# Editing a nanobody against a Mycoplasma DUF386 protein

The target is a DUF386 domain-containing protein from Mycoplasma: MIVDKIKNMNLYKDINPKLAKAFKWIQQNDLSKFELGKHIIDDDMFFVHRTLEMSKPNDMTCEVHNHYADIHLFKEKEVYGYIPVNYLQQLEPITDYDTAMDVRYYKAKKALGLVEIEPDNFMLFLPNEIHCPGIVSFSEQYQNNKLISKYILKVKMN

The starting nanobody, numbered sequentially rather than by an antibody scheme: QVQLQESGGGSVQAGGSLKLSCAASGRPLSELVIGWFRQAPGQDREFVATIIRSGITVYADSVKGRFTISRDNAKNTGYLQMNSLKPEDTAVYYCAANFRGVVETEDEFDYWGQGTQVTVSS

Predicted starting complex, target first:
């Protein structure tokens, strides 16, 4: 898991050539122009704009991908549950791996930490890394804000 | 995994009402976001309504005030109450579900029923 400012993305370009291309695409495009849904970019990349139900810190739905990296982008503050990859065997699987969707879901009652993300940041999740998005913060627990907009660039890493 | 089966479709005259049911098996419905989508002949499938796990509901503009989505977790069944039906509501109605918490993006619903036909005659 990488968390950094969008202006610092090029520090991570050498992880994989497909990520270098993805970072260039992000710097060249306005997220506000993308309607809800899936937007194909090329053979290795697609962009998703979706509405997501937020989770409580003690009842998180987490996901793992086997082939795609996730680059998460933000228009508002969001909290993620941090769970290191070596903790995966301690999580309760909800589903089998879905090869068509490249996903397995896990239930988590506790994260190692909570990470608050600012709108000028990005998050990178490599394949096999765990992500637990959309966690309700302490300051928001008494608000009707149970839904959040998500902006995700999906990059096939093989 | 999750299996979904719709029922309650049929034919009705304009202004009439129908109630669709979505029976789920394999997992508790309480763990899922439940949605309804529809596809008219020659059209793309479109979002109708969603109920999230916390009970918040979201509706397409075309059905607001006429349709009500609900669920009974004890019966493991979702419902779509359709009132004041119009000929434009004629479609195959699909129940769908996901674990992700996705509200309305069709491509991100993991599980789908086979669909039930609703026909509204003028």
């Amino acid at each position: 898991m990488i968390v950094d400012k969008i202006k610092n993305m090029n520090l991570y370009k050498d992880i994989n050539p497909k990520l270098a291309k993805a970072f260039k695409w992000i710097q060249q495009n306005d997220l506000s122009k993308f309607e809800l849904g899936k937007h194909i970019i090329d053979d290795d990349m697609f962009f998703v704009h979706r509405t997501l139900e937020m989770s409580k810190p003690n009842d998180m739905t987490c996901e793992v991908h086997n082939h795609y990296a996730d680059i998460h982008l933000f228009k508002e503050k969001e909290v993620y549950g941090y769970i290191p990859v070596n903790y995966l065997q301690q999580l309760e699987p909800i589903t089998d791996y879905d090869t068509a969707m490249d996903v397995r879901y896990y239930k988590a009652k506790k994260a190692l930490g909570l990470v608050e993300i600012e709108p000028d940041n990005f998050m990178l999740f490599l394949p096999n890394e765990i992500h637990c998005p959309g966690i309700v913060s302490f300051s928001e627990q008494y608000q009707n804000n149970k839904l959040i907009s998500k902006y995700i660039l999906k990059v096939k890493m093989n | 995994q999750v299996q979904l089966q719709e029922s309650g479709g049929g034919s009705v005259q304009a202004g009439g009402s129908l109630k669709l049911s979505c029976a789920a098996s394999g997992r508790p419905l309480s763990e899922l976001v439940i949605g309804w989508f529809r596809q008219a002949p020659g059209q793309d499938r479109e979002f109708v309504a969603t109920i999230i796990r916390s009970g918040i509901t979201v509706y397409a503009d075309s059905v607001k005030g006429r349709f009500t989505i609900s669920r009974d977790n004890a019966k493991n069944t979702g419902y779509l109450q359709m009132n004041s039906l119009k000929p434009e509501d004629t479609a195959v109605y699909y129940c769908a579900a996901n674990f992700r918490g996705v509200v309305e993006t069709e491509d991100e619903f993991d599980y789908w029923g086979q669909g039930t036909q609703v026909t509204v005659s003028s």

All structures and binding outcomes here are computed predictions, not measurements.

1. What do I52T+S54G do in the binder's CDR2? They are predicted to strengthen binding. I52 rests against target E53 and L147; threonine gives up L147 but adds a hydrogen bond to E53. G54 keeps its backbone hydrogen bond to target E53 and gains another to target N145. Small residues that offer polar contacts may suit this spot, though neither edit is tested alone. Both carry forward, making this variant the incumbent, the best design so far.

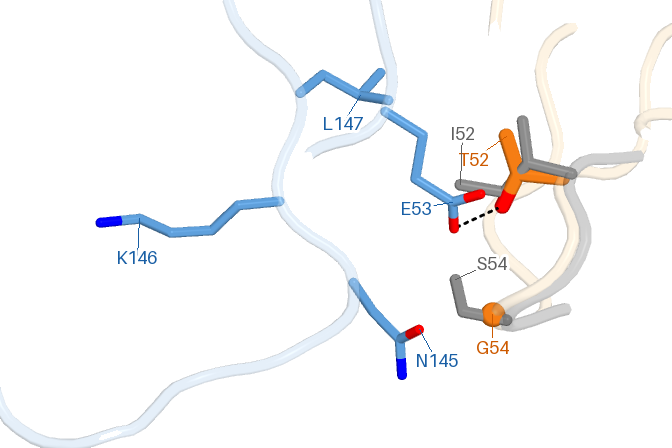
S54G and I52T near target E53, N145 and L147, with old side chains gray, new ones orange and target residues blue. These views use one predicted model apiece and draw its polar contacts as dashes; the text follows the consensus of the predictions, so the two can differ.

2. How does T52I+G54P+F99L+R100I compare with the incumbent? It is far less likely to bind, by the model. In the incumbent's CDR3, F99 lies against target I94, T95 and Y105, while R100 forms a salt bridge with target E63 and a hydrogen bond with Y105. Isoleucine can make neither bond, but the variant cannot be placed reliably on the target, so the cause is uncertain.

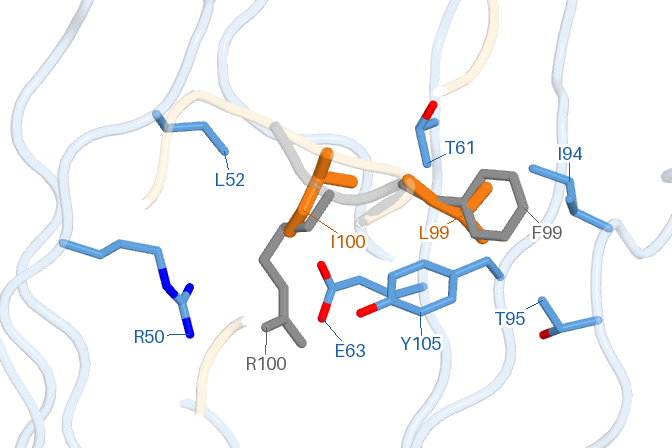
R100I and F99L laid onto the earlier design's pose, near target E63, I94 and Y105.

3. What about G55A+R100F+V103T+E104L? Predicted binding weakens sharply, and no trustworthy complex emerges. Binder G55 and E104 only graze the target beforehand, so suspicion falls more on the other edits. Phenylalanine cannot replace R100's charge pairing with target E63, and threonine adds polarity where binder V103 sits against target T51.

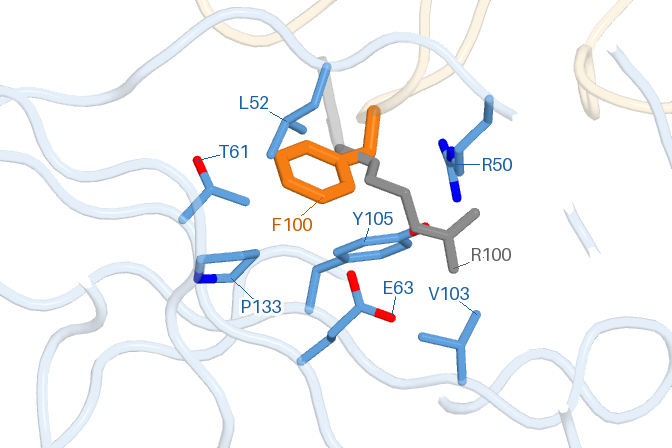
R100F among target R50, E63 and Y105.

4. What happens with R53Y+I56V in CDR2? The model makes binding much less likely. Tyrosine keeps the backbone hydrogen bond to target E53 but loses arginine's salt bridge there, and the shorter V56 retains target L147 while letting go of N145 and K146. Binder R100 also loses its salt bridge to target E63, suggesting that the disturbance reaches CDR3.

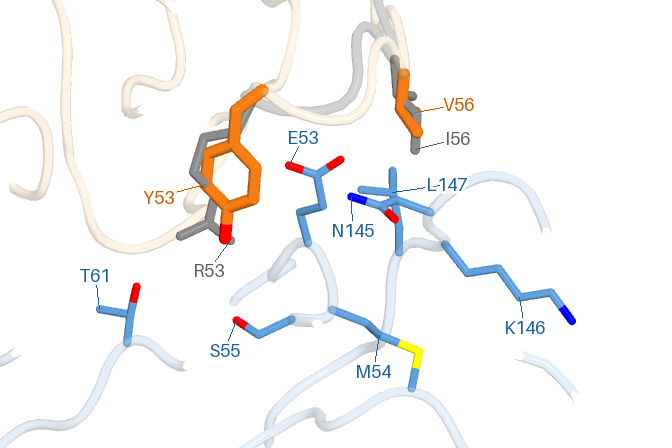
R53Y and I56V beside target E53, N145, K146 and L147.

5. Where does G54W+R100E+G101L+E108V lead? To a large drop in predicted binding. Without a dependable structure, chemistry offers only clues. E100 would put an acid beside target E63, V108 cannot form E108's salt bridge with target R50, and bulky residues replace glycines whose backbones bond to target E53.

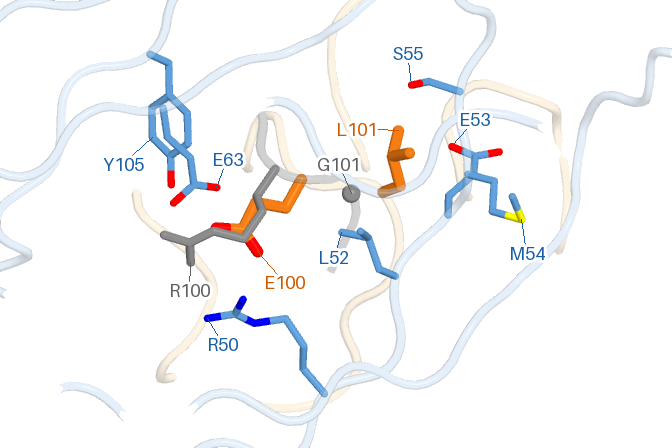
R100E and G101L overlaid on the earlier design's pose, near target R50, E53 and E63.

6. How does CDR3 take F99M+D110T? Predicted binding is about the same, and the incumbent stays. Methionine keeps contact with target I94 but not T95 or Y105. T110 makes no lasting contact, but removes a negative charge near target D98. Reduced repulsion may offset the lost packing.

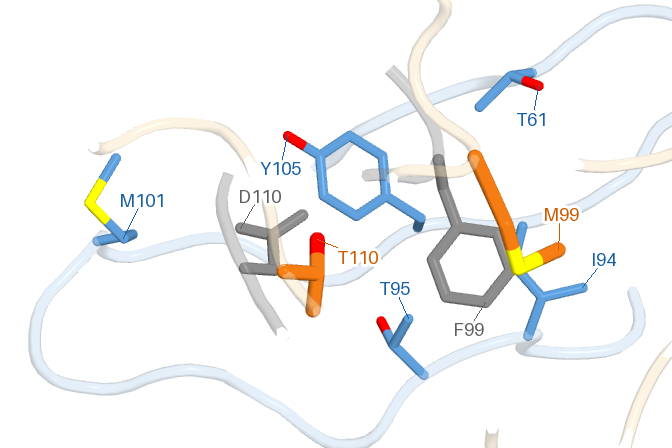
F99M and D110T near target I94, T95 and Y105.

7. What comes of R53L+I56V? The pair is predicted to weaken binding. Leucine preserves the backbone hydrogen bond to target E53 but lacks arginine's polar tip, and V56 loses target K146. As in variant 4, binder R100 parts from target E63. Since both variants carry I56V, the milder loss here suggests that position 53 tolerates leucine better than tyrosine.

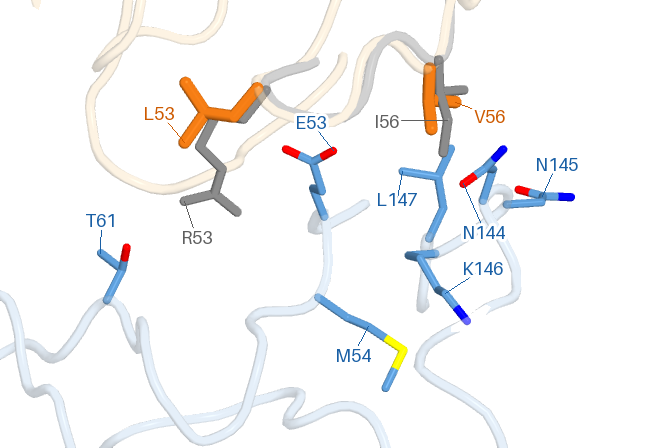
I56V and R53L with target E53, N145, K146 and L147.

8. How does R27L+G101V fare? By the model, it is less likely to bind. In CDR1, leucine meets target I94 as arginine does. The clearer change is in CDR3, where V101 leans on target R50 and L52 but loses glycine's backbone pairing with target E53. Binder R100 takes over that pairing, suggesting that the loop shifts to accommodate the side chain.

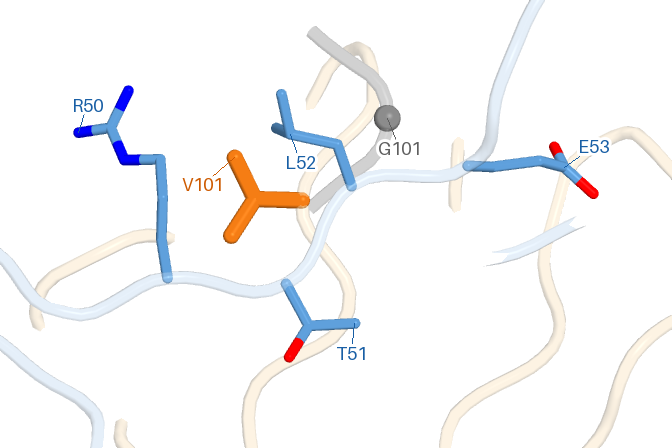
G101V alongside target R50, T51, L52 and E53.

9. What is the effect of V33A+I34V+V102T+E108D? Binding is predicted to strengthen. T102 settles against target R50, which valine only brushes, and the shorter D108 keeps the salt bridge to that arginine. A33 and V34 in CDR1 make no steady target contact. Binder E104 and T105 gain contact with target L36, although binder R53 loses its salt bridge to target E53. A better-seated CDR3 is plausible, but no single edit can be credited. All four enter the new incumbent.

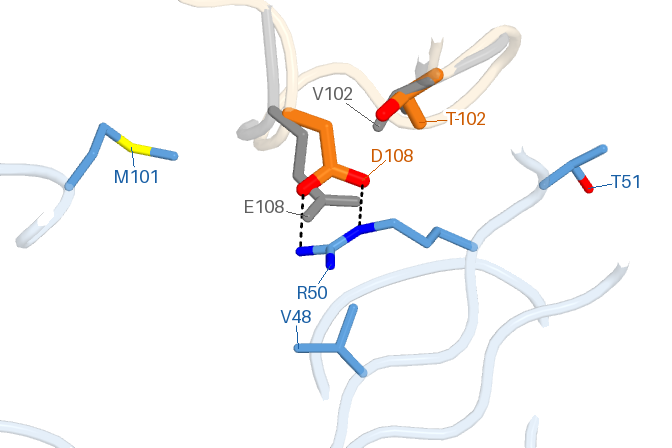
E108D and V102T around target V48, R50 and T51.

10. What does G101S+V103Y do to CDR3? It greatly weakens predicted binding. In the incumbent, G101 and V103 pair backbone to backbone with target E53 and T51, much as neighbouring strands do in a sheet. Serine and tyrosine lose those bonds and merely skim the surface, perhaps because larger side chains keep the backbones apart.

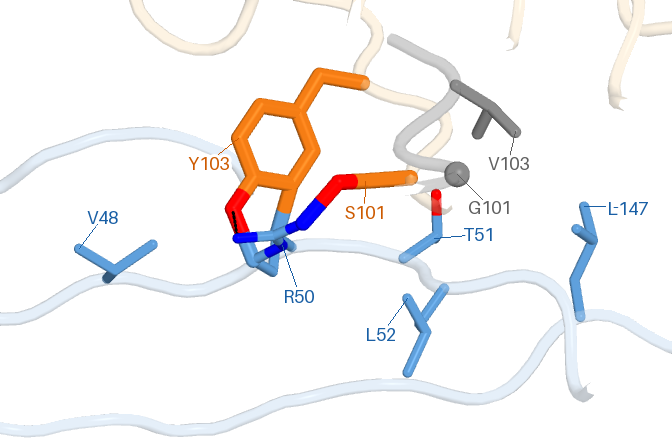
G101S and V103Y by target R50, T51 and L52.

11. And G54D+T102N? This variant is less likely to bind, according to the model. D54 keeps the backbone hydrogen bond to target E53 but brings its own negative charge close to that glutamate. N102 loosens threonine's contact with target R50. Repulsion, poorer packing or both could be responsible.

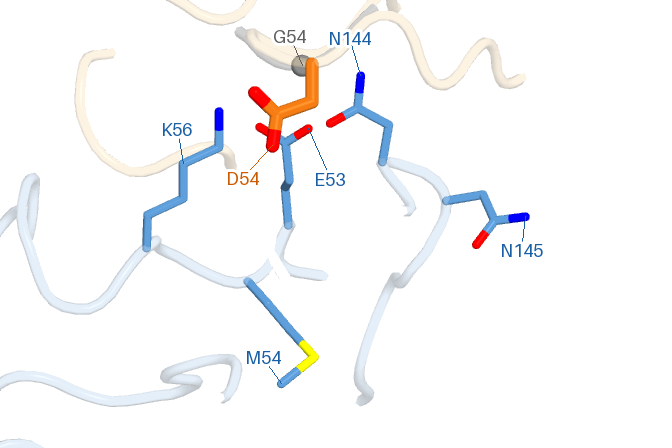
G54D next to target E53 and N145.

12. What follows from R53L+T105D? Predicted binding falls steeply. Leucine loses R53's hydrogen bond to target T61, and aspartate gives up T105's contact with target L36, a hydrophobic partner ill suited to a charge. Binder R100 again stops nestling against target R50 and E63, hinting that R53 helps position CDR3.

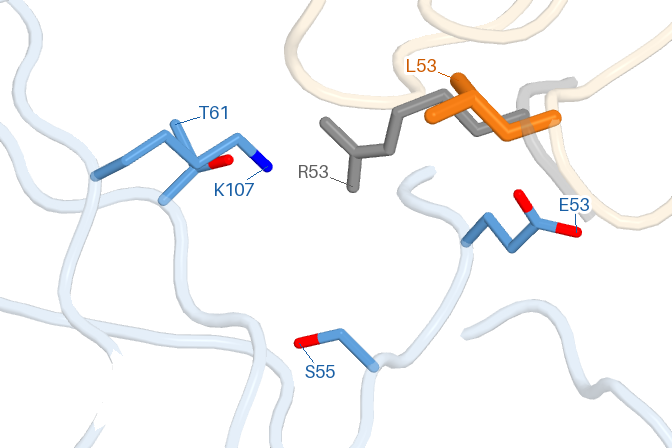
R53L near target E53, T61 and K107.

13. How does G55T+F99Y+D110N+Y111F measure up? Modelled binding is essentially unchanged, so the edits are not kept. Y99 preserves the aromatic contacts and also reaches target T61, F111 meets target T95, and T55 stays peripheral. N110 removes the charge near target D98 but trades a hydrogen bond to target Y105 for contact with target M101. The gains and losses may cancel.

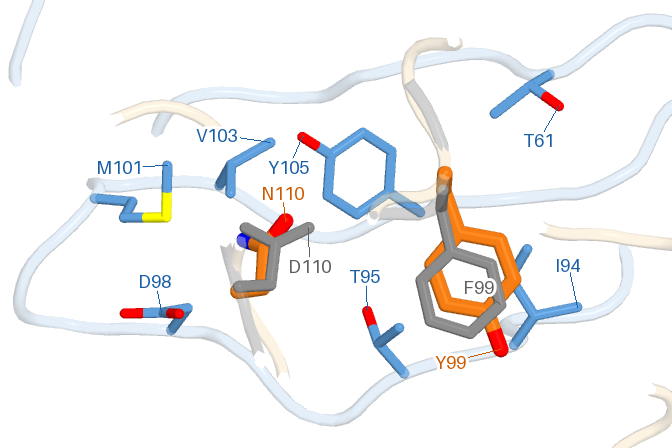
F99Y and D110N among target T61, D98, M101 and Y105.

14. What changes with E31D+V58T+T105I+D110N? The model finds it about as likely to bind as the incumbent, which stays. D31 in CDR1 gains a salt bridge with target K107, and I105 spreads across target L36, G37 and R50. T58 remains marginal, while N110 again swaps target Y105 for M101. The contacts do not explain why these additions bring no net gain.

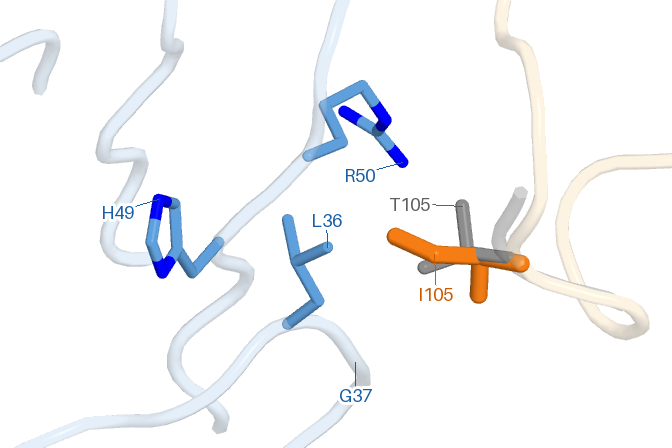
T105I beside target L36, G37 and R50.

15. What do T52S+E104D bring? They are predicted to weaken binding substantially, though each removes just one carbon. Serine keeps the hydrogen bond to target E53 but loses threonine's packing there. D104 leaves target L36 and hydrogen-bonds to target T51. Meanwhile, binder G101 and V103 lose their backbone pairing with the target strand, which may be the main cost.

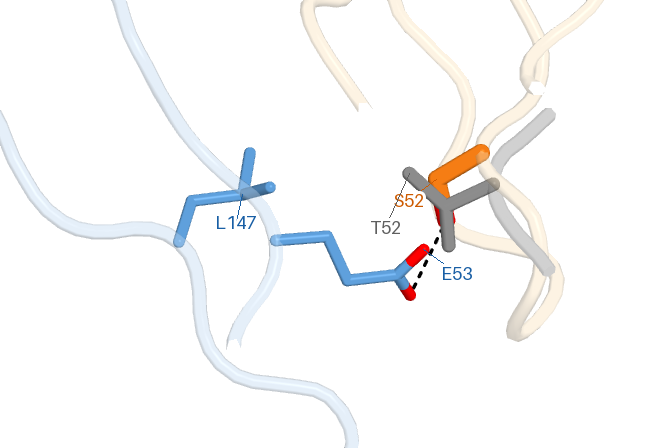
T52S with target E53 and L147.

16. How does G101E+T102Y turn out? Binding becomes far less likely in the model. Y102 contacts target R50 and L52 and hydrogen-bonds to target E63, while E101 presses against target L52 and E53. Yet glycine's backbone bond to E53 is gone, and new side-chain contacts apparently cannot make up for it.

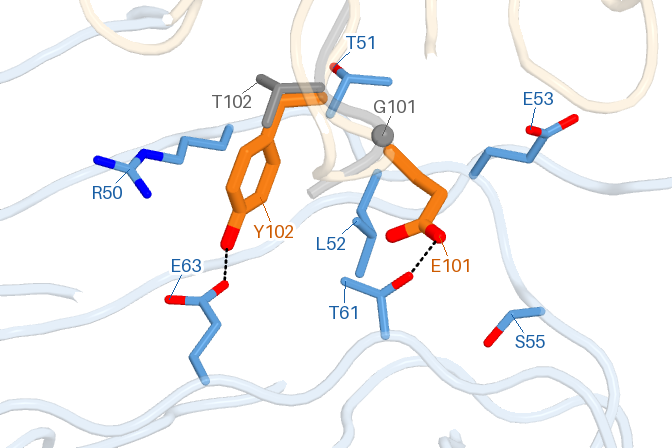
G101E and T102Y near target R50, L52, E53 and E63.

The best design overall is variant 9, which carries V33A+I34V+I52T+S54G+V102T+E108D. It has a confidently modelled interface and is predicted to be far more likely to bind than the starting nanobody.

Its sequence is: QVQLQESGGGSVQAGGSLKLSCAASGRPLSELAVGWFRQAPGQDREFVATITRGGITVYADSVKGRFTISRDNAKNTGYLQMNSLKPEDTAVYYCAANFRGTVETEDDFDYWGQGTQVTVSS

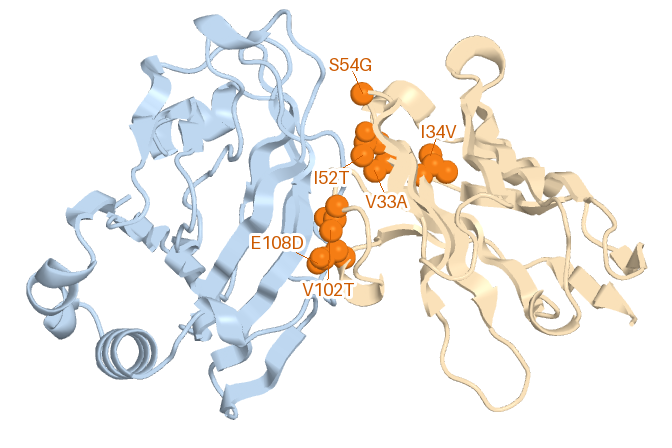
The final complex, with the target pale blue, the binder pale orange and side chains that differ from the start as orange spheres.

So what does this target want? The predictions favor a CDR3 that pairs its backbone with the target strand at T51 and E53, using glycine at binder position 101 and valine at 103. Around that pairing, they favor R100 for target E63 and Y105, and a compact T102 and an acid at 108 for target R50. In CDR2, they favor T52 and G54 beside target E53, R53 reaching target T61, and I56 against target N145 to L147. Since the edits come in groups, these individual preferences are inferences.

There is more freedom at binder position 99, where phenylalanine, tyrosine and methionine all cover target I94, and at 110, which tolerates neutral polar residues. Position 105 accepts threonine or isoleucine against target L36. The predictions argue against replacing binder R53 or R100, placing acids at 54 or 105, giving 101 a side chain, or making any edit, however conservative, that pulls CDR3 off the target strand.